Side-chain substitutions in a minibinder against RelE

An arginine stands out on one helix of the target, the bacterial addiction module toxin RelE. It offers a partner both a long hydrocarbon stem to lean on and a charged tip to pair with, on a surface that mixes hydrophobic side chains, polar groups and the edge of a strand.

Target sequence: MAEPYSIEFSPEAEIHLRTLTARQQQIVLNAIVEQLTYQPTVETKNRKKMRSNPLASWELRVSKLRVYYDIEEAAEQSLLLVAIRAVGVKERNQVFIGGAEIEL

The binder was a 73-residue protein of three helices, and it began as: MRLTREEMEEYARRIREGFPVGNFVDVMSEIYDDAVARARAAAEGDEDEYHRIIDELLSGNVDVTIDVMRSLR

Predicted complex (target, then binder):
Amino acid sequence: MAEPYSIEFSPEAEIHLRTLTARQQQIVLNAIVEQLTYQPTVETKNRKKMRSNPLASWELRVSKLRVYYDIEEAAEQSLLLVAIRAVGVKERNQVFIGGAEIEL
Amino acid sequence: MRLTREEMEEYARRIREGFPVGNFVDVMSEIYDDAVARARAAAEGDEDEYHRIIDELLSGNVDVTIDVMRSLR
Repeated sequence: MAEPYSIEFSPEAEIHLRTLTARQQQIVLNAIVEQLTYQPTVETKNRKKMRSNPLASWELRVSKLRVYYDIEEAAEQSLLLVAIRAVGVKERNQVFIGGAEIEL
Repeated sequence: MRLTREEMEEYARRIREGFPVGNFVDVMSEIYDDAVARARAAAEGDEDEYHRIIDELLSGNVDVTIDVMRSLR
């Protein structure tokens, strides 16, 4: 049976969450728990490994919302962690994080 | 108008009882549905007022939710 991952948010990701509407916050938090607690490194339609970039190694797609995360695993310390780096909104084929357009 | 501390603590307790994933989605949906019902009643059909109220009701929810998720480790 798969082991669950702990989920942590960076201070930046917490700020990004607060820029979302209450509806968007519910949608993205539910998706993070539902889709990243187990097997967050298995690619699906909505979980994608990203090419090298300064933001994160993984992207979760949730409607217009985008969650950027890294995985931290250390078997010696029993660490299974999803580290949420940023949360963005896709508008007109561009992603905005905290209201700022980013290049990926 | 905000959810009271007692309400948030009770929701946090219910989430922890269902760890790791158990009740999280159900409790988050209940929080949201309750906030919608309260905001609709208070706004009395005014859509701008509804949006203002619901955002205020849930303004602290992100912080409490993140703290609960950390405690599930």

Every structure and binding outcome described here came from computational prediction, and none was measured. Each trial made one or more substitutions in the incumbent, the best design up to that point, and the variant replaced it only if it ranked higher.

Trial 1. P20V, M28H and I66F changed one position in each helix of the binder. The starting design could not be placed reliably on the target, so the old residues had no assignable partners. For binding to the target, the combination was predicted to be detrimental. The variant's placement was uncertain too, which left no contacts to explain the result and no way to apportion the blame. The starting design remained the incumbent.

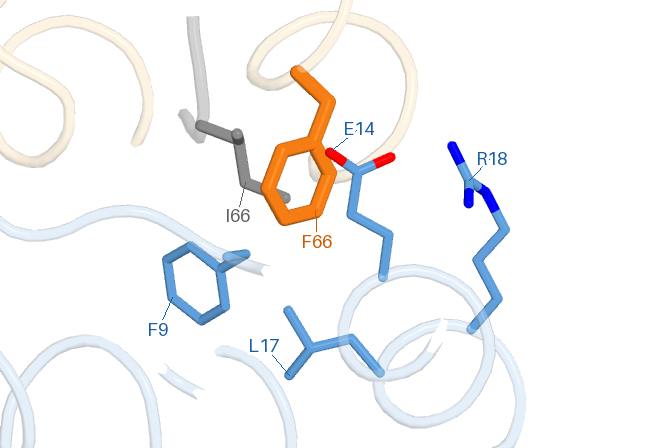
The binder's I66F is shown with the old side chain in gray, the new one in orange, and target residues F9, E14, L17 and R18 in blue. These views use one predicted model apiece and draw its polar contacts as dashes; some don't hold up in repeat predictions, and the text doesn't count them.

Trial 2. L58V shortened a hydrophobic side chain in the binder's third helix, where the leucine's partners were likewise unknown. Predicted binding with L58V improved greatly. The binder now took up a well-defined position, with V58 resting against target A22. An alanine protrudes very little, so a compact valine opposite it may have let the helices approach more closely than leucine did, although there was no dependable earlier structure for comparison. L58V was carried forward.

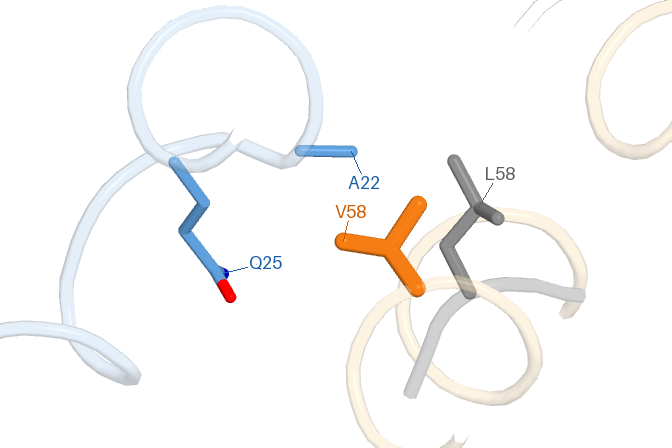
The binder's L58V is shown with target A22 and Q25.

Trial 3. Here I54L, D55E and R73E were examined together. In the third helix, I54 and D55 had only grazed target A22, while R73, the binder's last residue, had lain against target E8 in a salt bridge. Modelled binding to the target was diminished by the set. Neither L54 nor E55 kept a consistent contact, and E73 brought a negative charge close to that of target E8. Turning an attraction into a repulsion was a plausible cause, but the trial did not isolate it. None of these substitutions was kept.

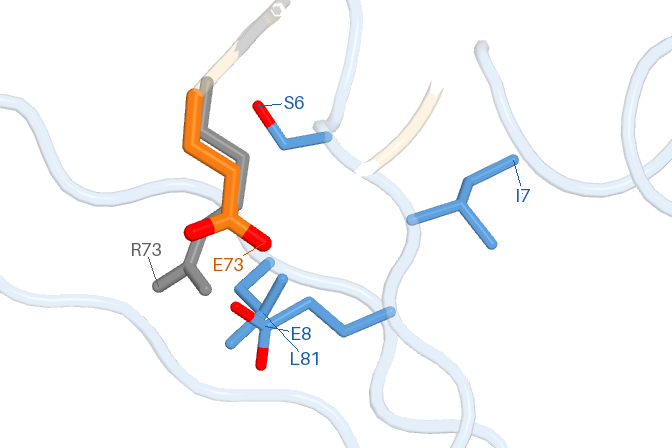
The binder's R73E is shown with target S6, I7, E8 and L81.

Trial 4. V62L lengthened a third-helix side chain that had nestled among target L17, Q25 and L29. For binding to the target, V62L was computed to be detrimental. The leucine touched target L17 and R18 but no longer Q25 or L29, and binder S59 gained a hydrogen bond to target R18. The longer side chain probably fitted the valine's niche poorly, at a cost that the new hydrogen bond did not repay. The incumbent kept V62.

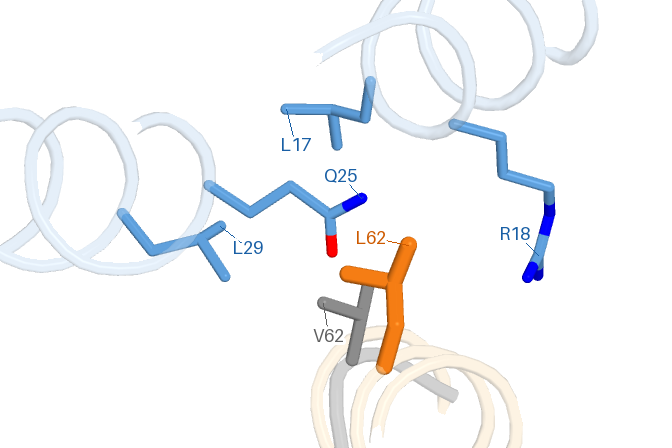
The binder's V62L is shown among target L17, R18, Q25 and L29.

Trial 5. R73Y put an aromatic ring in place of the terminal arginine, the salt-bridge partner of target E8. Predicted binding with R73Y worsened. The tyrosine lay against S6 and I7 of the target's strand, and the pairing with target E8 was gone. That loss may have contributed, and a flexible, charged side chain may also simply have suited the end of the chain better than a ring. The substitution was dropped.

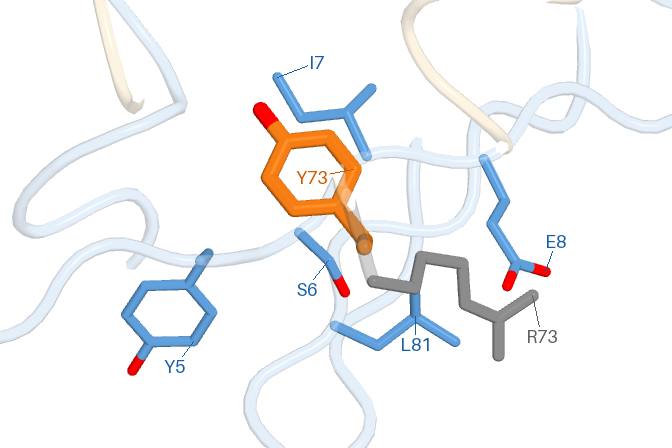
The binder's R73Y is shown with target Y5, S6, I7, E8 and L81.

Trial 6. Here S29N, I54L and M69L were examined. All the old contacts had been faint: S29 in the second helix with target Q26, I54 with target A22, and M69 in the third helix with target I7, F9, L29 and V33. Modelled binding to the target was enhanced by the combination. N29 formed a hydrogen bond to target N30, L54 settled onto target A22, and L69 pressed against target V33. Asparagine reaches farther than serine, and leucine is both comfortable in a helix and less flexible than methionine, so any of the changes could have helped. All three entered the incumbent, with the credit unresolved.

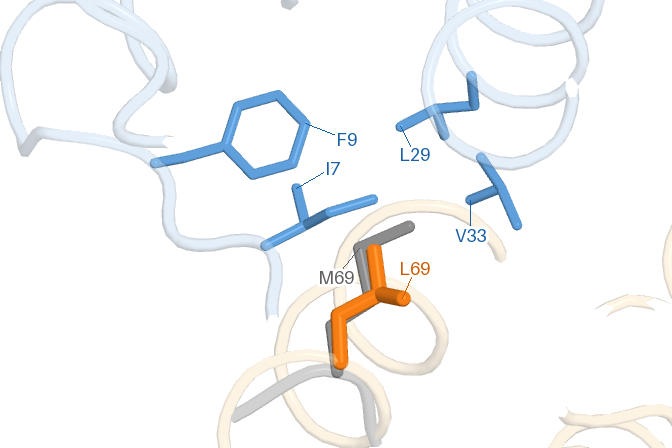
The binder's M69L is shown with target I7, F9, L29 and V33.

Trial 7. A43D introduced a negative charge in the second helix, at an alanine that had made no lasting contact with the target. For binding, A43D was predicted to be roughly neutral. The aspartate found no partner on the target either, which suggested that the position lay too far from the interface for its charge to matter. With no clear gain, the incumbent stayed as it was.

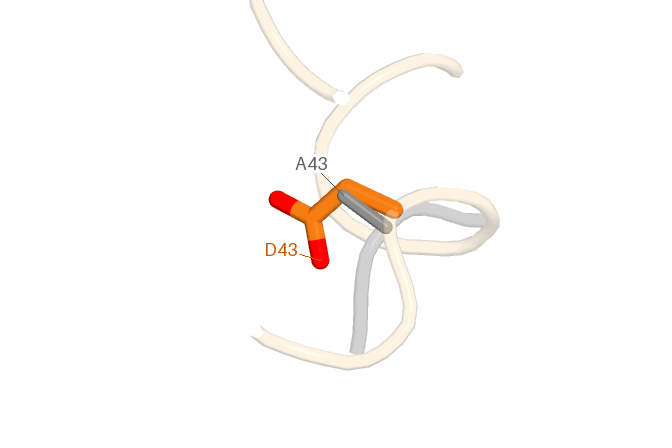
The binder's A43D is shown, with no target residue near enough to be drawn.

Trial 8. F24A cut a second-helix phenylalanine, which had leaned on target V33, down to a methyl group. Predicted binding with F24A improved greatly. The alanine only brushed target V33, but contacts shifted elsewhere. Binder F19 met target T37, binder M28 met target L29, and the backbone of binder L69 formed a hydrogen bond with that of target I7. In exchange, binder V21 left target Y38 and binder R73 lost its salt bridge to target E8. The ring had probably acted as a wedge, making a contact of its own while keeping the rest of the binder from seating well. F24A was carried forward.

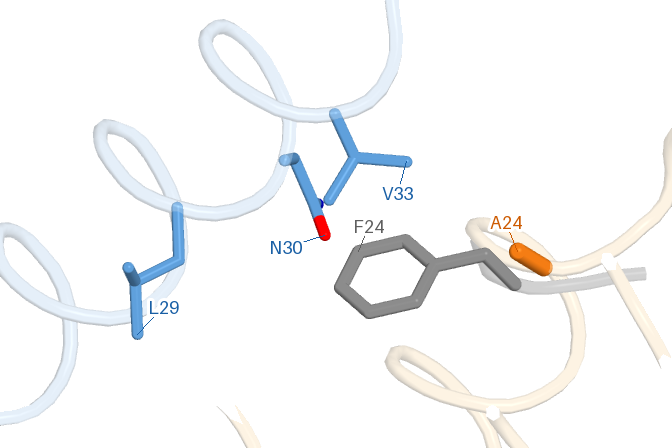
The binder's F24A is shown with target L29, N30 and V33.

Trial 9. Here V62Q was examined, at a valine that now sat against target R18, Q25 and L29. Modelled binding to the target was sharply diminished by it. Of those partners, glutamine retained only L29. Binder S59 also lost its backbone hydrogen bond to target R18, while binder T65 and F19 parted from target L29 and P4, respectively. A longer, polar side chain in a snug site seemed to have disturbed even distant parts of the interface. The variant was set aside.

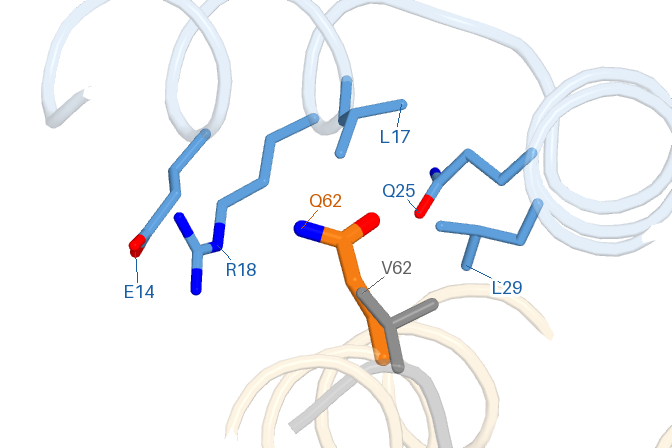
The binder's V62Q is shown among target E14, L17, R18, Q25 and L29.

Trial 10. Y32N exchanged a second-helix tyrosine, which had lain against target R23 and Q26, for a small amide. For binding to the target, Y32N was predicted to be strongly detrimental. The variant could not be positioned with confidence, so its contacts were unknown. A broad ring can cover the long stems of arginine and glutamine, and asparagine was probably too small to do the same. The incumbent kept Y32.

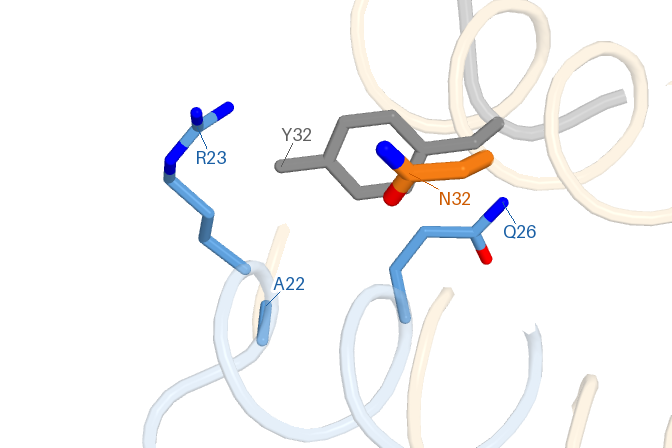
The binder's Y32N is shown laid onto the earlier design's pose, with target A22, R23 and Q26.

Trial 11. M28T placed a short, branched residue in the second helix, where methionine had touched target L29 and V33 and made a backbone hydrogen bond to target Q26. Computed binding with M28T worsened greatly. Threonine managed only a glancing contact with target N30. Binder F19 came away from target P4, and binder L72 from target P4 and S6. The likely reason was that threonine lacked the reach to cover the hydrophobic patch, leaving the binder less well seated. M28 was retained.

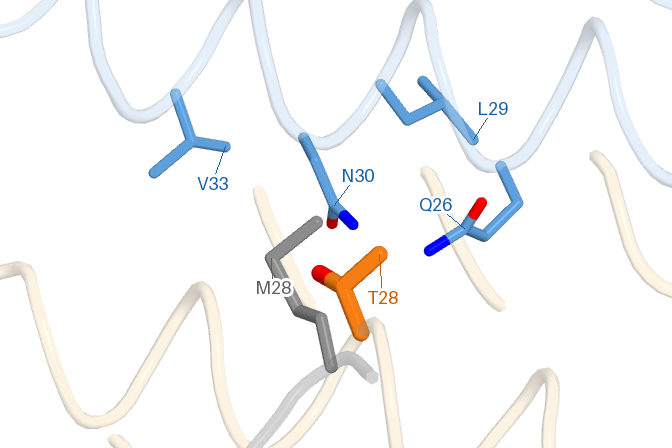
The binder's M28T is shown with target Q26, L29, N30 and V33.

Trial 12. Here D55G was examined, removing a third-helix side chain that had just skimmed target A22. Predicted binding to the target was essentially unaffected by it. Glycine made no regular contact, so the aspartate's light touch had apparently been worth little. Glycine can also loosen a helix, but no such penalty was evident in the outcome. The incumbent was unchanged.

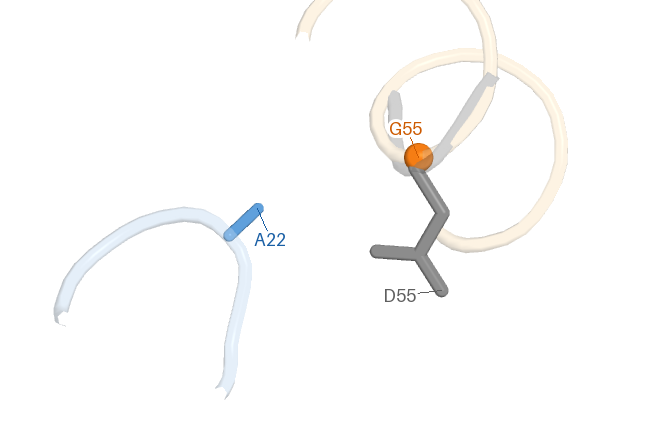
The binder's D55G is shown with target A22.

Trial 13. Y32I, D63Y and T65M were made together. Y32 had covered target R23 and Q26, while in the third helix D63 had formed a salt bridge with target R18 and T65 had rested on target L29. For binding to the target, the set was computed to be severely detrimental. No trustworthy placement emerged from which to read new contacts. Losing the ring at position 32 would be consistent with trial 10, but the removal of the charge at 63 or the added length at 65 could also have been responsible. All three were discarded.

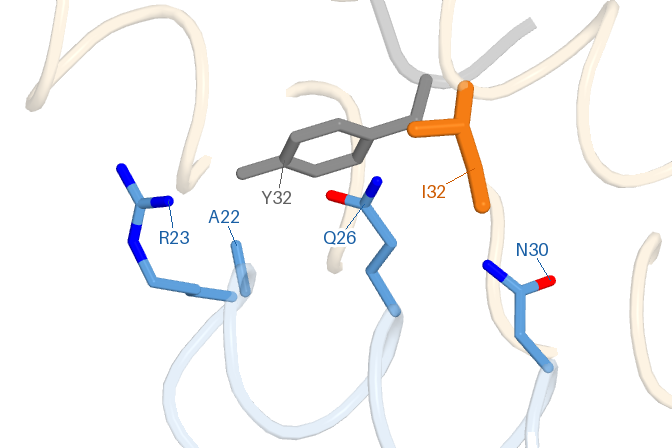
The binder's Y32I is shown with target A22, R23, Q26 and N30.

Trial 14. A24Y put an aromatic side chain where the incumbent's alanine had lightly touched target V33. Predicted binding with A24Y worsened greatly. Tyrosine made fuller contact with target V33, but binder F19 lost target V33 and T37, and binder V62 lost target R18. Both phenylalanine and tyrosine had now ranked far below alanine, supporting the inference that a ring here made its own contact at the expense of more useful ones. A24 stayed.

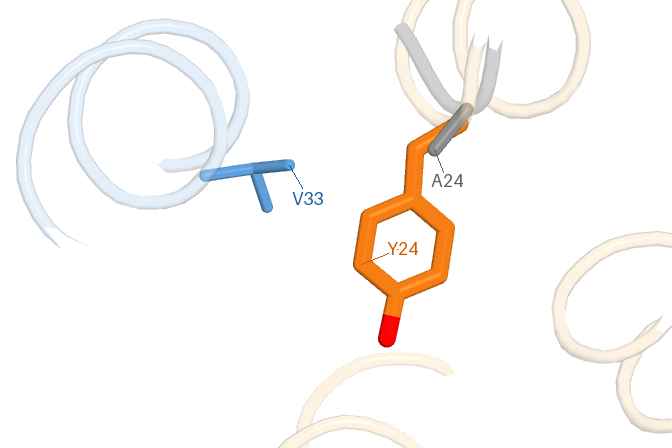
The binder's A24Y is shown with target V33.

Trial 15. Here V62R was examined, bringing a long, positive side chain into the valine's place among target R18, Q25 and L29. Modelled binding to the target was greatly diminished by it. The arginine touched target L17, R18 and L29 and hydrogen-bonded to target Q25, but its charge lay close to that of target R18. Binder S59 lost its backbone hydrogen bond to that residue, and binder F19 left target P4 and T37 as binder V21 moved onto target T37 and Y38. Excess length probably shifted the binder, with repulsion adding to the cost. The substitution was not kept.

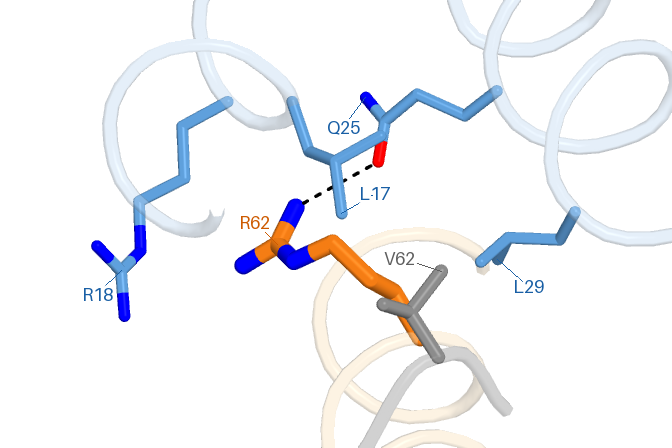
The binder's V62R is shown among target L17, R18, Q25 and L29.

Trial 16. R73Y was tried again, now in an incumbent whose terminal arginine had no salt bridge and only faint contact with target E3 and L79. For binding to the target, R73Y was predicted to be detrimental. Tyrosine lay on target P4 and made a backbone hydrogen bond to target S6, while binder F19, L72 and V62 lost their packing with target P4, S6 and R18, respectively. A broken salt bridge could not explain this result. The ring more likely competed for surface that other binder residues had used better. R73 remained.

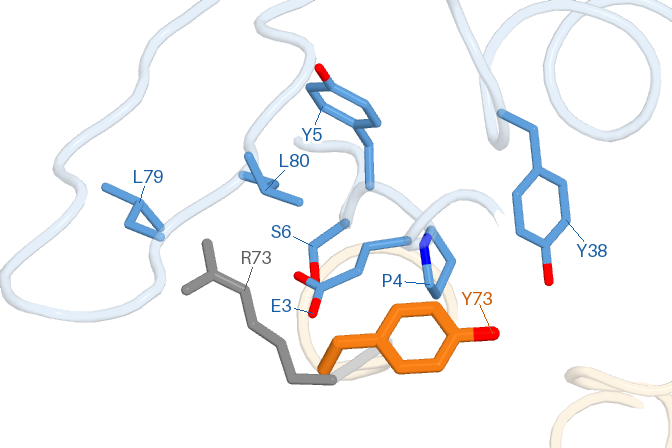
The binder's R73Y is shown with nearby target residues, including E3, P4, S6 and L79.

Trial 17. V62M offered a flexible hydrophobic side chain to the site where valine had met target R18, Q25 and L29. Computed binding with V62M worsened greatly. Methionine kept those partners and added target L17. Binder V58 and L69 gained contact with target Q25 and F9, respectively, and binder R73 hydrogen-bonded to the backbone of target S78. However, binder T65 left target L29, and binder F19 and L72 both left target P4. Leucine, glutamine, arginine and methionine all extend farther than valine, so shape appeared to matter more here than added contacts. The incumbent again kept V62.

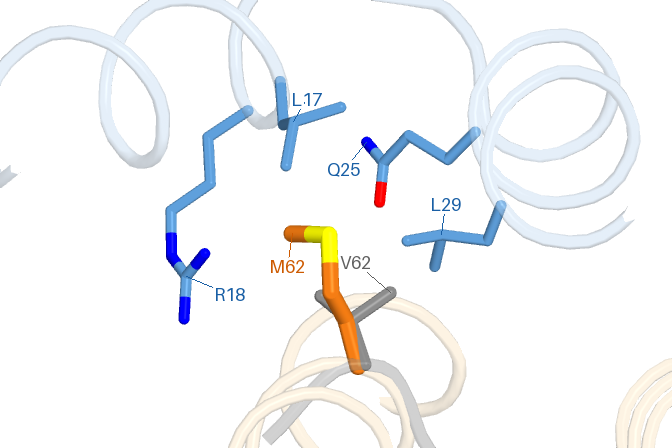
The binder's V62M is shown among target L17, R18, Q25 and L29.

Trial 18. Here D55S was examined, swapping the aspartate at the fringe of target A22 for a small, uncharged polar residue. Predicted binding to the target was largely unaffected by it. Serine had no persistent partner, just as glycine had none, which suggested that neither the aspartate's charge nor its size mattered much. D55S was not adopted.

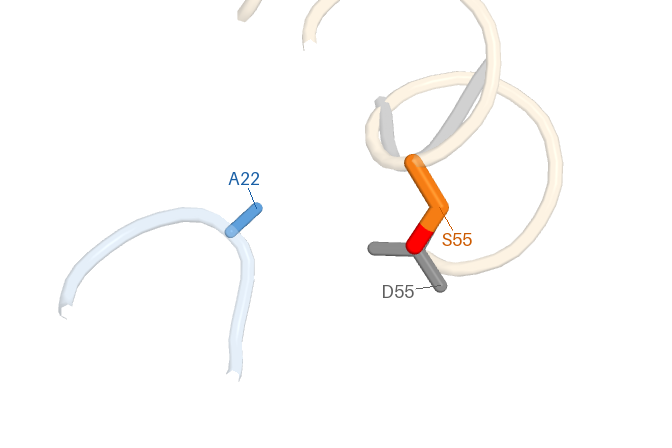
The binder's D55S is shown with target A22.

Trial 19. L72K placed a charge in the binder's terminal loop, where leucine had sat against target P4 and S6. For binding to the target, L72K was predicted to be detrimental. Lysine made a backbone hydrogen bond to target S6 but did not reproduce the packing. Binder F19 also lost target P4, and binder V62 lost target R18. Leucine's branched, nonpolar end probably suited the proline ring better and helped hold the tail in place. The incumbent stood.

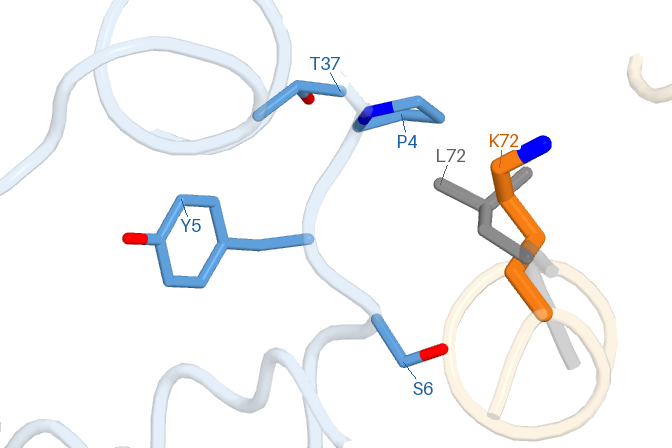
The binder's L72K is shown with target P4, Y5, S6 and T37.

The best design overall was the incumbent from trial 8, carrying F24A, S29N, I54L, L58V and M69L. It ranked far above the start in predicted binding, and its interface was modelled with confidence.

Final sequence: MRLTREEMEEYARRIREGFPVGNAVDVMNEIYDDAVARARAAAEGDEDEYHRILDELVSGNVDVTIDVLRSLR

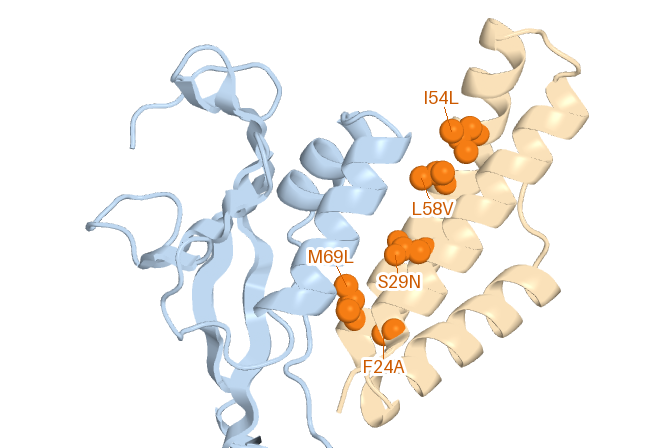
The whole final complex is shown with the target in pale blue, the binder in pale orange, and the side chains that differ from the start as orange spheres.

Against this target, the predictions favored well-fitted hydrophobic side chains around target L29 and V33. Binder position 28 was best served by the reach of methionine and position 62 by compact valine, with binder F19, V25, T65 and L69 completing the cover. The ring of binder Y32 lay over target R23 and Q26, and binder L72 rested on target P4 and S6. Smaller residues were preferred at position 24, as alanine, and at position 58, where valine joined binder L54 against target A22.

The favored model also included contacts that were never tested singly. Target R18 formed a salt bridge with binder D63 and hydrogen bonds with binder S59, while the amide-bearing binder N29 bonded to target Q26 and N30. Binder I66 lay against target F9 and E14, and the backbones of binder L69 and R70 paired with that of target I7. Binder positions 43 and 55, by contrast, contributed little contact and tolerated the single substitutions tried.

The predictions argued against aromatic rings at binder positions 24 and 73, longer side chains at 62, short polar residues at 28 and 32, and lysine at 72. Above all, they disfavored side chains that gained a local contact while unseating the rest of the interface.